# Antibody substitutions against an acyl carrier protein

The landmark of this site is the serine in the Asp-Ser-Leu motif, where acyl carrier proteins normally attach their phosphopantetheine arm. The target is the acyl carrier protein of Actinomyces graevenitzii, and the binder is an antibody Fv. Every structure and outcome here comes from prediction, with nothing measured at the bench.

Target: MAHERSEIVKAIAQIVNEETGVDAARVVEGASFAADLDIDSLDLLSITTRIEEHFNITIADTQATALRTVGEAVDLVASLES

Starting Fv: VH: EVQLVESGGGLVQPGGSLRLSCAASGFTFNDYLIHWVRQAPGKGLEWVASIIPRRGLTYYADSVKGRFTISADTSKNTAYLQMNSLRAEDTAVYYCARVGYILVGGKRVRDEYWGQGTLVTVSS VL: DIQMTQSPSSLSASVGDRVTITCRASQSIYSNLAWYQQKPGKAPKLLIYSSSSLQSGVPSRFSGSRSGTDFTLTISSLQPEDFATYYCQQHFLYSTGITFGQGTKVEIK

A model of the two together, with the target as the first chain:
């Protein structure tokens, strides 16, 4: 079952909080992982692993390393669920 | 207690092969990055390769692509560096390091450990 | 490719001196810079991560700062055990590699 976009954002925000301690309220679609949230590439790979588990999807290495913003992660999840 | 122990170094002729091991205890390999970093005698640190064991993601320095292969066996808590087509410039002490983050009181802190290194000498 | 330019390559200092070491990244890496200390025959030891966060067990005389793509390690009052080689290291994008600066050797004056 595909998720609504707002549900995807909420789940990603919870995952980011659990992995990094960043306040979930700061995890909005316009936020840059590196510039806005201080999330480094190691954090991002851990976060994408949790996203794969949560949504039961597979994220290719090239897709994971290209993510810059929360909105891009939401887009990726939405596309992989369809 | 977290420990990393490298092994498999030694003297090898140019064109030869060696396999280095990095045996870990006191943690699981899951969500951590394992690096191999080398240091030639009298020189600085040079990153060689990395793996994220849970995902099987691997990365290599240009100087070793096509010759070296990093791998991990999570059931043995061990990472490996297979080194083929060795050259004199590969002579170095090879360190493994484990890098990750943990939450302590809701704050992200770096969780990093290094082994003592294993010497590889490539000489005729 | 992200290049790290570390300076100076060496310096001489006395116990009690304030020491500064700099690294410049060739592009923005935000705060993704670590500082390491290495003594002869030993593995590198992490001092600072995320440009300014002090690793557990590292004395408070060590500090790190960032201004744009310029990063500084400061030792506020050099101690005998601080004579070592120091390296900066960026880890912003694993797909472009991980890069160390060339090192700064801190010697007894």
């Amino acid at each position: 079952m595909a998720h609504e976009r707002s549900e995807i954002v909420k789940a990603i925000a919870q995952i980011v909080n659990e992995e990094t301690g960043v306040d979930a309220a700061r995890v909005v679609e316009g936020a840059s992982f590196a510039a806005d949230l201080d999330i480094d590439s190691l954090d991002l790979l851990s976060i994408t692993t949790r996203i794969e588990e949560h949504f039961n999807i597979t994220i290719a290495d090239t897709q994971a390393t290209a993510l810059r913003t929360v909105g891009e992660a939401v887009d990726l999840v939405a596309s992989l669920e369809s | 207690e977290v420990q990393l122990v490298e092994s498999g170094g030694g003297l090898v002729q140019p064109g030869g092969s060696l396999r280095l091991s990095c045996a870990a205890s006191g943690f699981t390999f899951n969500d951590y990055l394992i690096h191999w970093v080398r240091q030639a005698p009298g020189k600085g640190l040079e990153w060689v390769a990395s793996i994220i064991p849970r995902r099987g993601l691997t990365y290599y320095a240009d100087s070793v692509k096509g010759r070296f292969t990093i791998s991990a066996d999570t059931s043995k808590n061990t990472a490996y560096l297979q080194m083929n087509s060795l050259r004199a410039e590969d002579t170095a002490v090879y360190y493994c390091a484990r890098v990750g983050y943990i939450l302590v009181g809701g704050k992200r802190v770096r969780d990093e450990y290094w082994g003592q290194g294993t010497l590889v000498t490539v000489s005729s | 490719d992200i290049q790290m330019t570390q300076s100076p390559s060496s310096l001489s200092a006395s116990v009690g001196d304030r020491v500064t070491i700099t690294c410049r990244a060739s592009q923005s890496i935000y705060s993704n810079l670590a500082w390491y200390q290495q003594k002869p025959g030993k593995a590198p030891k992490l001092l600072i991560y995320s440009s300014s966060s002090l690793q557990s067990g590292v004395p408070s005389r060590f500090s790190g700062s960032r201004s744009g793509t310029d990063f500084t390690l400061t030792i506020s009052s050099l101690q005998p055990e601080d004579f070592a080689t120091y390296y900066c290291q960026q880890h912003f994008l694993y797909s472009t590699g991980i890069t160390f600066g060339q090192g700064t050797k801190v010697e007894i004056k």

Numbering is sequential along each chain, so the landmark is Ser41. Antibody residues are marked heavy-chain or light-chain, and unmarked residues belong to the target. Each trial is built on and compared with the incumbent, the best design up to that point.

## Trial 1: Heavy-chain D31P

Heavy-chain D31P, in CDR-H1, leaves predicted binding unchanged. The aspartate only grazes Ser46, whereas proline rests against it. Elsewhere, light-chain Ser31 gains a hydrogen bond to Asp38, and heavy-chain Arg55 loses one to Thr49. Gains and losses may cancel, and the starting design remains the incumbent.

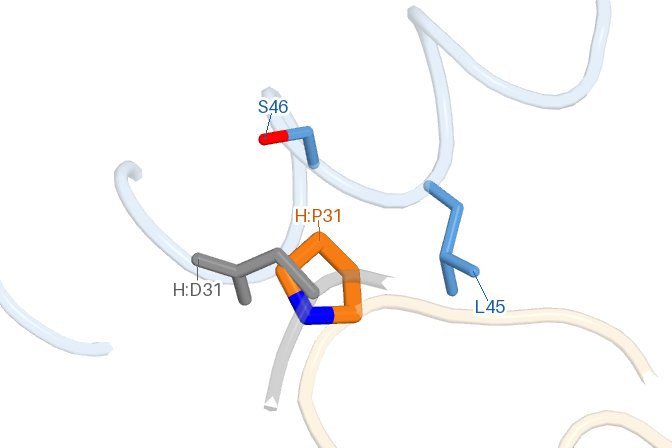
Heavy-chain D31P near Leu45 and Ser46, with the old side chain gray, the new one orange and target residues blue. Throughout, dashed lines are the polar contacts of just the one model drawn; some don't hold up in repeat predictions, and the text doesn't count them.

## Trial 2: Light-chain F92L

Light-chain F92L is predicted to be tolerated, without displacing the incumbent. This CDR-L3 phenylalanine merely brushes Ala34 and Ser41, and leucine still brushes Ser41. The ring apparently has little to contribute.

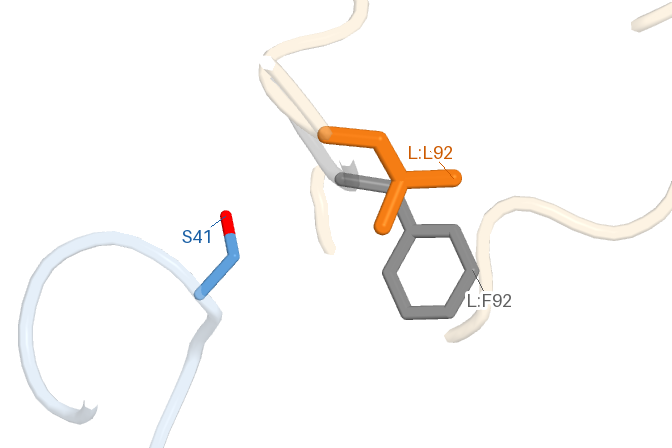
Light-chain F92L beside Ser41, with the old binder laid onto the new pose.

## Trial 3: Heavy-chain R55Y, Y101H and L103Y

Combining heavy-chain R55Y, Y101H and L103Y greatly reduces predicted binding, so the incumbent stays. Originally, heavy-chain Arg55 in CDR-H2 pairs with Glu52 and hydrogen-bonds to Thr48, Thr49 and the Ile59 backbone. In CDR-H3, heavy-chain Tyr101 hydrogen-bonds to Asp40 and lies against Leu42 and Asp43, while heavy-chain Leu103 touches Thr20.

The variant cannot be placed reliably on the target. Losing arginine's charge is a plausible cause, but the three substitutions cannot be separated.

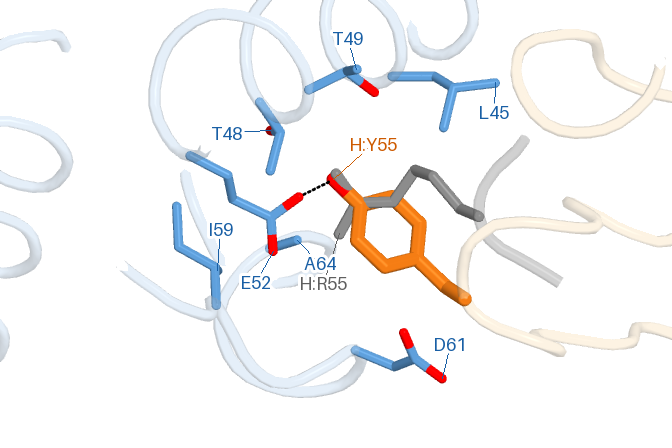
Heavy-chain R55Y with target residues including Thr48, Thr49, Glu52 and Ile59.

## Trial 4: Heavy-chain L57D

With heavy-chain L57D, predicted binding is about the same, and the incumbent holds. The CDR-H2 leucine leans on Asp61. Aspartate keeps that contact while bringing two negative charges together. You might expect a penalty, and the contacts do not explain its absence.

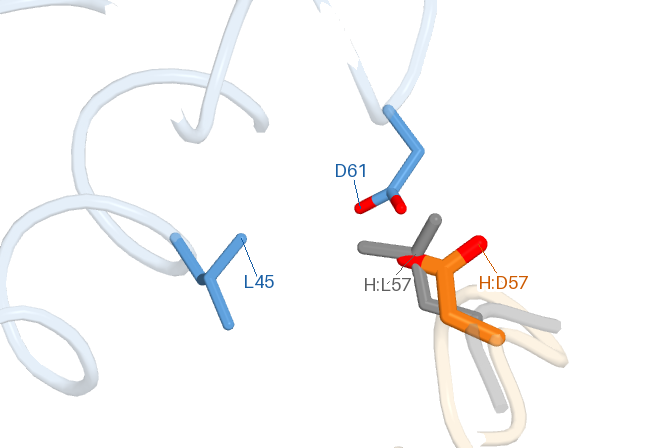
Heavy-chain L57D near Leu45 and Asp61.

## Trial 5: Heavy-chain D31I and Y101K, light-chain T96N

Heavy-chain D31I and Y101K with light-chain T96N improve predicted binding, and all three are carried forward. Heavy-chain Lys101 gives up the tyrosine's hydrogen bond to Asp40, but forms a salt bridge with Asp43, hydrogen-bonds to the Glu19 backbone and touches Ser46. Neither heavy-chain Ile31 nor light-chain Asn96 makes a lasting target contact.

The Fv also repositions, bringing heavy-chain Tyr32 onto Ser46 and heavy-chain Arg54 to Glu52. Replacing a neutral ring with a cation and removing an aspartate both make sense against an acidic surface, though no single substitution can take the credit.

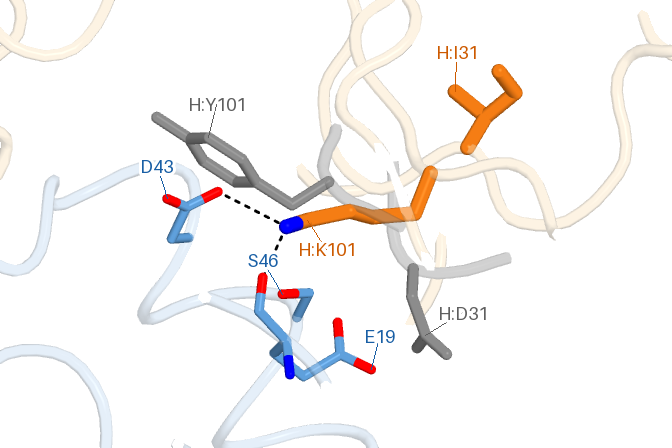
Heavy-chain Y101K and D31I with Glu19, Asp43 and Ser46, the old binder laid onto the new pose.

## Trial 6: Light-chain Y30K

The modelled interaction gets weaker with light-chain Y30K, which is dropped. The CDR-L1 tyrosine covers Ala34 and Ala35, while lysine only skims Ala34 and Leu67. As the Fv moves, heavy-chain Lys101 gains Asp40 but loses the Glu19 backbone. Alanines offer no charge to pair with, so a broad ring probably suits them better than a flexible cation.

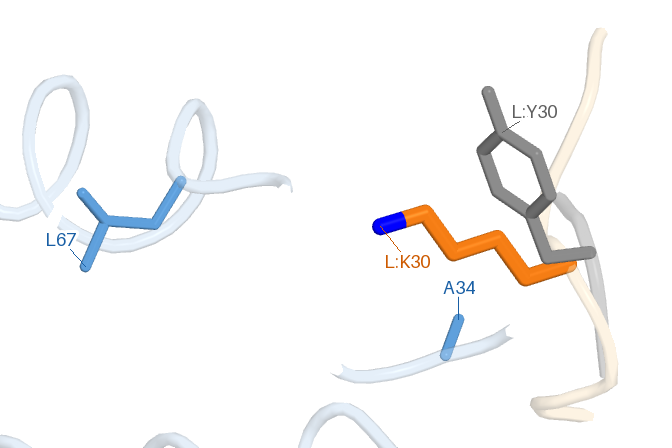
Light-chain Y30K near Ala34 and Leu67, with the old binder laid onto the new pose.

## Trial 7: Heavy-chain R110I

Heavy-chain R110I is predicted to be damaging and is set aside. This CDR-H3 arginine has only marginal contact with Asp40 and Leu42, and isoleucine has no persistent contact. The Fv shifts, and heavy-chain Arg54 loses Thr49 and Glu52. Such slight direct contact hardly explains the result, but the arginine may provide longer-range attraction or support the loop.

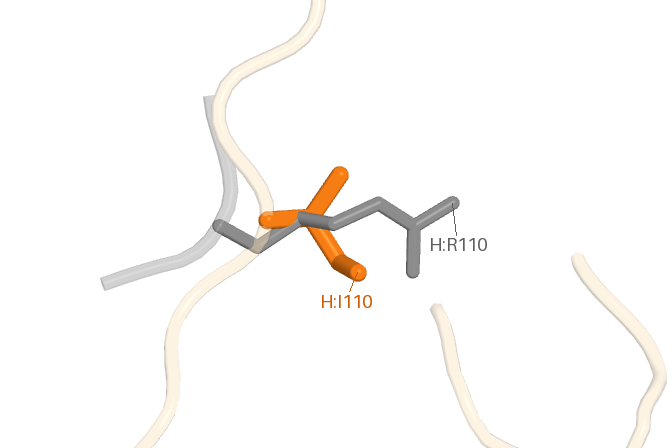
Heavy-chain R110I, with the old binder laid onto the new pose and no target residue close enough to draw.

## Trial 8: Light-chain S53K

The light-chain S53K variant is expected to be a stronger binder and becomes the incumbent. The CDR-L2 serine makes no regular contact with the target, whereas lysine reaches far enough to hydrogen-bond to the Thr20 backbone. Other contacts hold, so the gain probably comes from this added bond, perhaps helped by the positive charge.

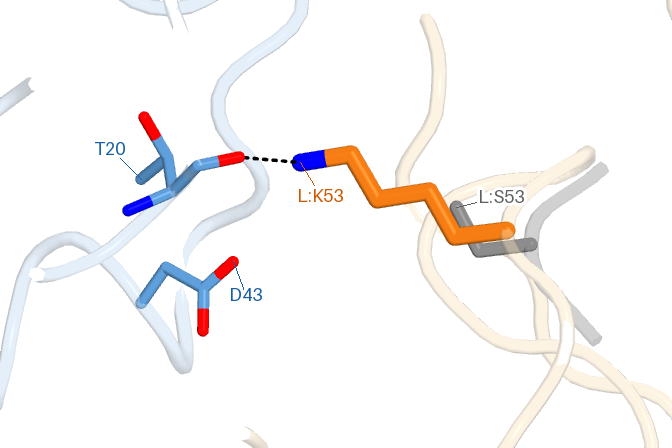
Light-chain S53K with Thr20 and Asp43.

## Trial 9: Heavy-chain P53R

Heavy-chain P53R is predicted to be advantageous and joins the incumbent. Neither proline nor arginine consistently touches the target, but their CDR-H2 neighbours rearrange. Heavy-chain Ile52 meets Asp61, while heavy-chain Leu57 gains a backbone hydrogen bond to Asp61 and contact with Thr62. Heavy-chain Arg55 releases the Ile59 backbone.

The benefit looks indirect. Removing proline may let the loop settle differently, and the added charge may also help.

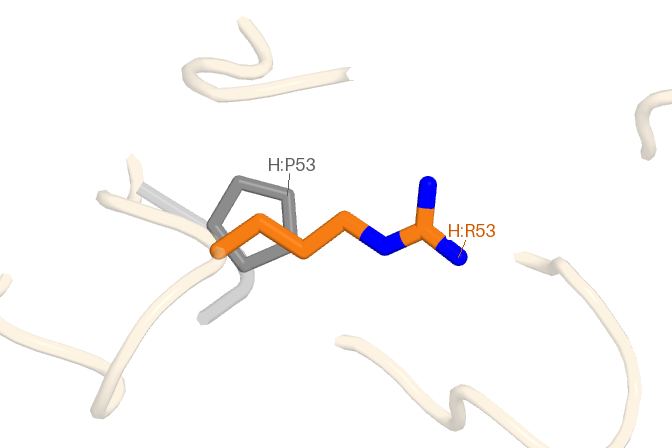
Heavy-chain P53R, with no target residue close enough to draw.

## Trial 10: Light-chain N32F

Predicted binding falls sharply with light-chain N32F, and the incumbent is retained. The CDR-L1 asparagine sits against Asp40 and hydrogen-bonds to both the backbone and side chain of Ser41. Phenylalanine spreads across Ala34, Asp38, Ile39 and Asp40, but its ring cannot replace those bonds. The Fv moves, and heavy-chain Ile52 and Leu57 lose contacts with Asp61. A compact polar group seems to matter more here than extra surface.

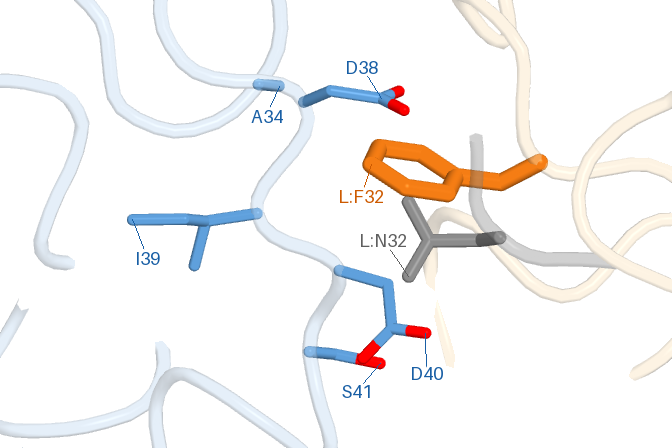
Light-chain N32F with Ala34, Asp38, Ile39, Asp40 and Ser41.

## Trial 11: Heavy-chain L57K

Heavy-chain L57K makes the modelled interaction much weaker and is discarded. Leucine lies against Asp61 and Thr62, with its backbone bonded to Asp61. Lysine instead pairs with Glu52, the Fv shifts, and heavy-chain Arg110 loses the salt bridges it has by now formed with Asp40 and Asp43.

Aspartate was tolerated here in an earlier incumbent, so hydrophobicity alone is an unlikely explanation. Lysine may draw the loop toward a different partner at the expense of the wider interface.

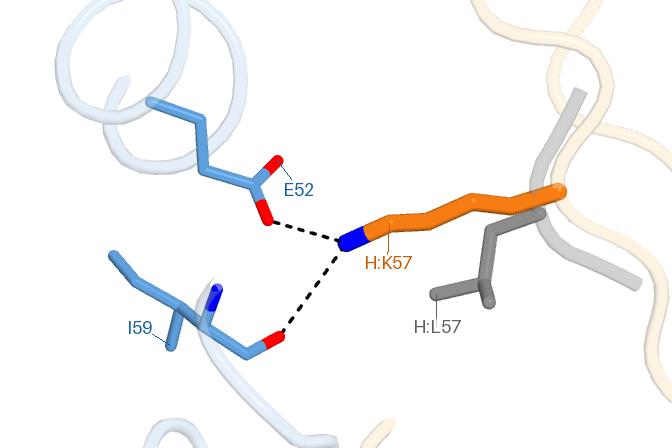
Heavy-chain L57K near Glu52 and Ile59, with the old binder laid onto the new pose.

## Trial 12: Heavy-chain R54H

Heavy-chain R54H has no clear effect on predicted binding, so arginine stays. This CDR-H2 arginine pairs with Glu52 and Asp61 and hydrogen-bonds to Thr49 and the Ile59 backbone. Histidine maintains none of this. The contacts do not explain the tolerance, which is a reminder that a well-connected residue can still be dispensable.

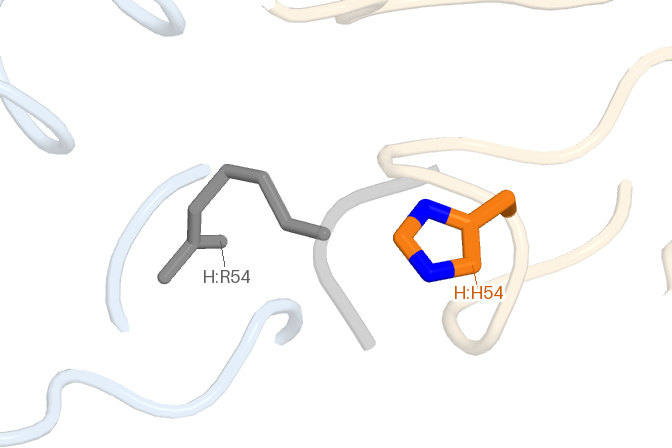
Heavy-chain R54H, with the old binder laid onto the new pose and no target residue close enough to draw.

## Trial 13: Light-chain Y30R

Light-chain Y30R is expected to give a far weaker binder and is not kept. The tyrosine's cover over Ala34 and Ala35 disappears, and the Fv docks differently. Arginine hydrogen-bonds to the Ala66 backbone and lies against Arg68, which is also positive. As with lysine, a cation seems a poor replacement for the ring on the alanine patch.

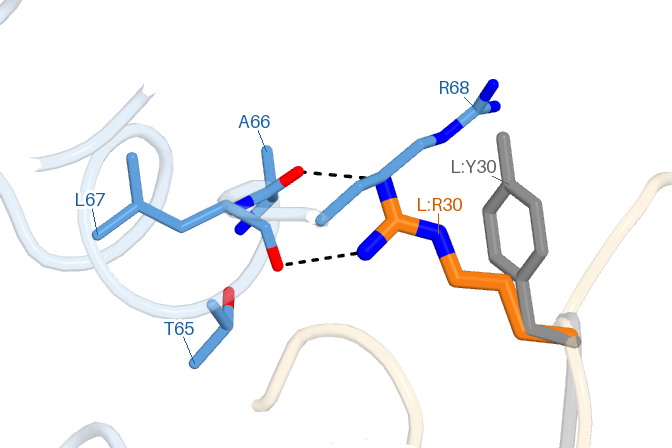
Light-chain Y30R with Thr65, Ala66, Leu67 and Arg68, the old binder laid onto the new pose.

## Trial 14: Heavy-chain Y32D, light-chain N32L and Y94F

Together, heavy-chain Y32D and light-chain N32L and Y94F are predicted to be severely damaging, leaving the incumbent in place. Heavy-chain Asp32 loses the tyrosine's contact with Ser46. Light-chain Leu32 touches Asp38 and Asp40 but lacks the hydrogen bonds to Ser41.

Light-chain Tyr94, in CDR-L3, lies along Thr65 to Arg68 and hydrogen-bonds to the Leu67 backbone. In the shifted complex, its phenylalanine replacement sits by Ser41 and Leu42. Losing the Ser41 bonds echoes trial 10, but any of the three substitutions could contribute.

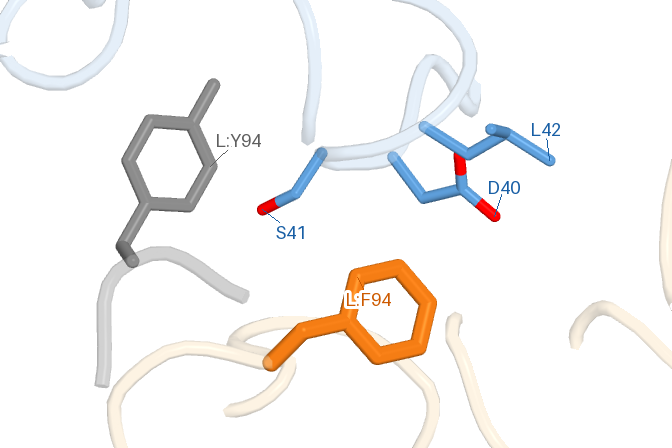
Light-chain Y94F near Asp40, Ser41 and Leu42, with the old binder laid onto the new pose.

## Trial 15: Heavy-chain K101Y, light-chain S50Y and L93H

Heavy-chain K101Y with light-chain S50Y and L93H strongly reduces predicted binding, and none is adopted. In the incumbent, heavy-chain Lys101 bridges Glu19 and Asp43, and light-chain Ser50 in CDR-L2 hydrogen-bonds to Asp40. Light-chain Leu93 in CDR-L3 touches Leu45 and bonds through its backbone to Ser41.

No dependable complex emerges for the variant. Lost charge and crowding around Asp40 are both plausible, so this is not a clean test of restoring the heavy-chain tyrosine.

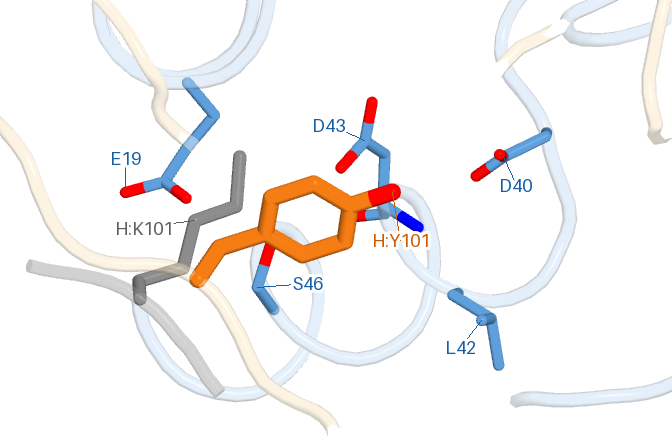
Heavy-chain K101Y with Glu19, Asp40, Leu42, Asp43 and Ser46, the variant laid onto the earlier design's pose.

## Trial 16: Light-chain H91I

Predicted binding holds level with light-chain H91I, and the incumbent stands. The CDR-L3 histidine hydrogen-bonds to Asp40 and touches Leu42, while isoleucine keeps only the Leu42 contact. Asp40 has other partners, including light-chain Ser50 and heavy-chain Arg110, which may make this bond expendable.

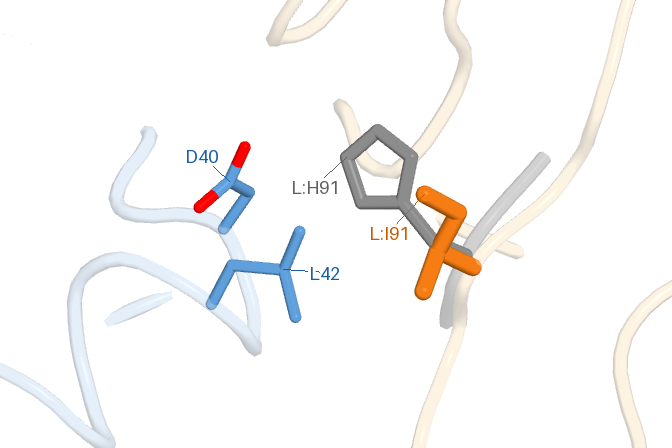
Light-chain H91I beside Asp40 and Leu42.

## Trial 17: Heavy-chain R54K and R108Y, light-chain Y30T

The modelled interaction weakens with heavy-chain R54K and R108Y plus light-chain Y30T, so the set is dropped. Heavy-chain Lys54 keeps only the arginine's salt bridge to Glu52. In CDR-H3, heavy-chain Tyr108 gives up a salt bridge to Glu19, although it removes a positive charge near Arg50 and gains a backbone hydrogen bond with Glu18. Light-chain Thr30 touches Ala34 but misses Ala35.

Since heavy-chain Arg54 was replaceable in trial 12, the other two substitutions are likelier suspects, though neither is isolated.

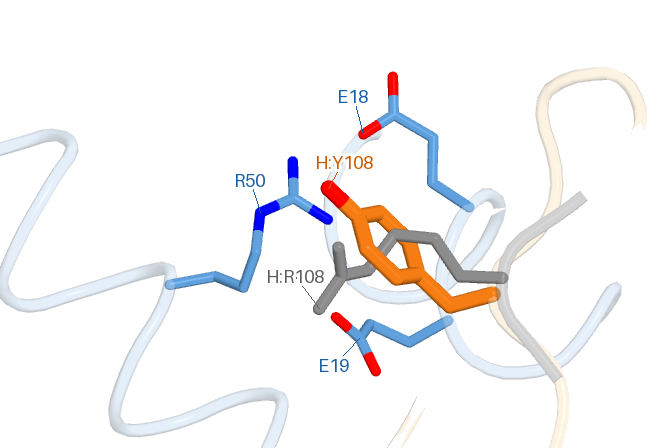
Heavy-chain R108Y with Glu18, Glu19 and Arg50.

## Trial 18: Heavy-chain L57I and R108D, light-chain Y94H

Heavy-chain L57I and R108D with light-chain Y94H lower predicted binding and are not carried forward. Heavy-chain Ile57 still touches Asp61 and Thr62 but loses the backbone hydrogen bond. Heavy-chain Asp108 places a negative charge beside Glu19, where arginine formed a salt bridge. Light-chain His94 bonds to the backbone of Thr65 instead of Leu67. The charge reversal is an obvious candidate, but its share cannot be separated.

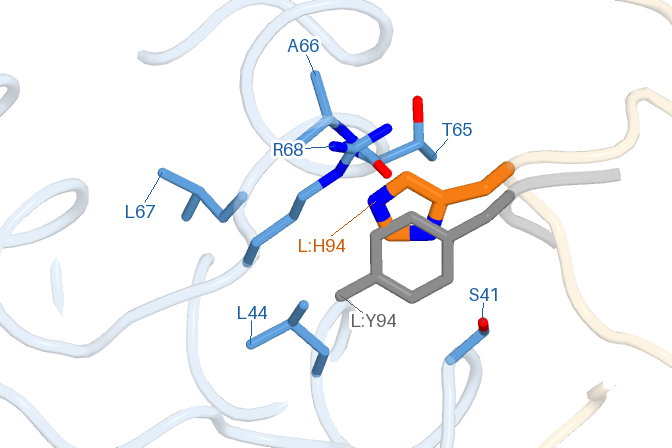
Light-chain Y94H with target residues including Thr65, Ala66, Leu67 and Arg68.

## The resulting design

The overall best is the design from trial 9, carrying heavy-chain D31I, P53R and Y101K and light-chain S53K and T96N. Its modelled interface is confident, and its predicted binding is far better than that of the starting Fv.

Final Fv: VH: EVQLVESGGGLVQPGGSLRLSCAASGFTFNIYLIHWVRQAPGKGLEWVASIIRRRGLTYYADSVKGRFTISADTSKNTAYLQMNSLRAEDTAVYYCARVGKILVGGKRVRDEYWGQGTLVTVSS VL: DIQMTQSPSSLSASVGDRVTITCRASQSIYSNLAWYQQKPGKAPKLLIYSSSKLQSGVPSRFSGSRSGTDFTLTISSLQPEDFATYYCQQHFLYSNGITFGQGTKVEIK

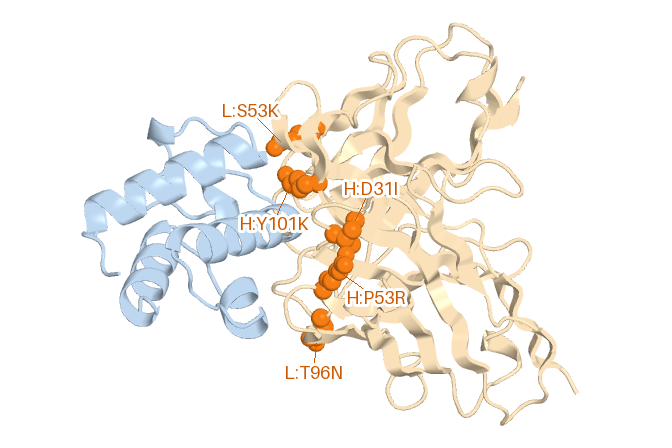
The whole final complex, with the target pale blue, the binder pale orange and side chains that differ from the start as orange spheres.

## What this target wants

The predictions favor long, positive side chains around Glu19, Asp40 and Asp43, supplied by heavy-chain Lys101, Arg108 and Arg110. Light-chain Lys53 adds a donor for the Thr20 backbone. At Ser41, they favor the compact hydrogen-bonding amide of light-chain Asn32, and over Ala34 and Ala35, the ring of light-chain Tyr30. Light-chain Tyr94 covers Thr65 to Arg68, although it was never changed alone.

CDR-H2 meets Glu52 through its arginines and Asp61 largely through its backbone. The predictions prefer arginine to proline at heavy-chain position 53, while light-chain positions 91 and 92 and heavy-chain position 54 each tolerate a replacement.

The predictions argue against cations at light-chain position 30, lysine at heavy-chain position 57, bulky hydrophobes at light-chain position 32 and replacing heavy-chain Arg110 with isoleucine. Positive charge is favored on this acidic target where it preserves the existing fit.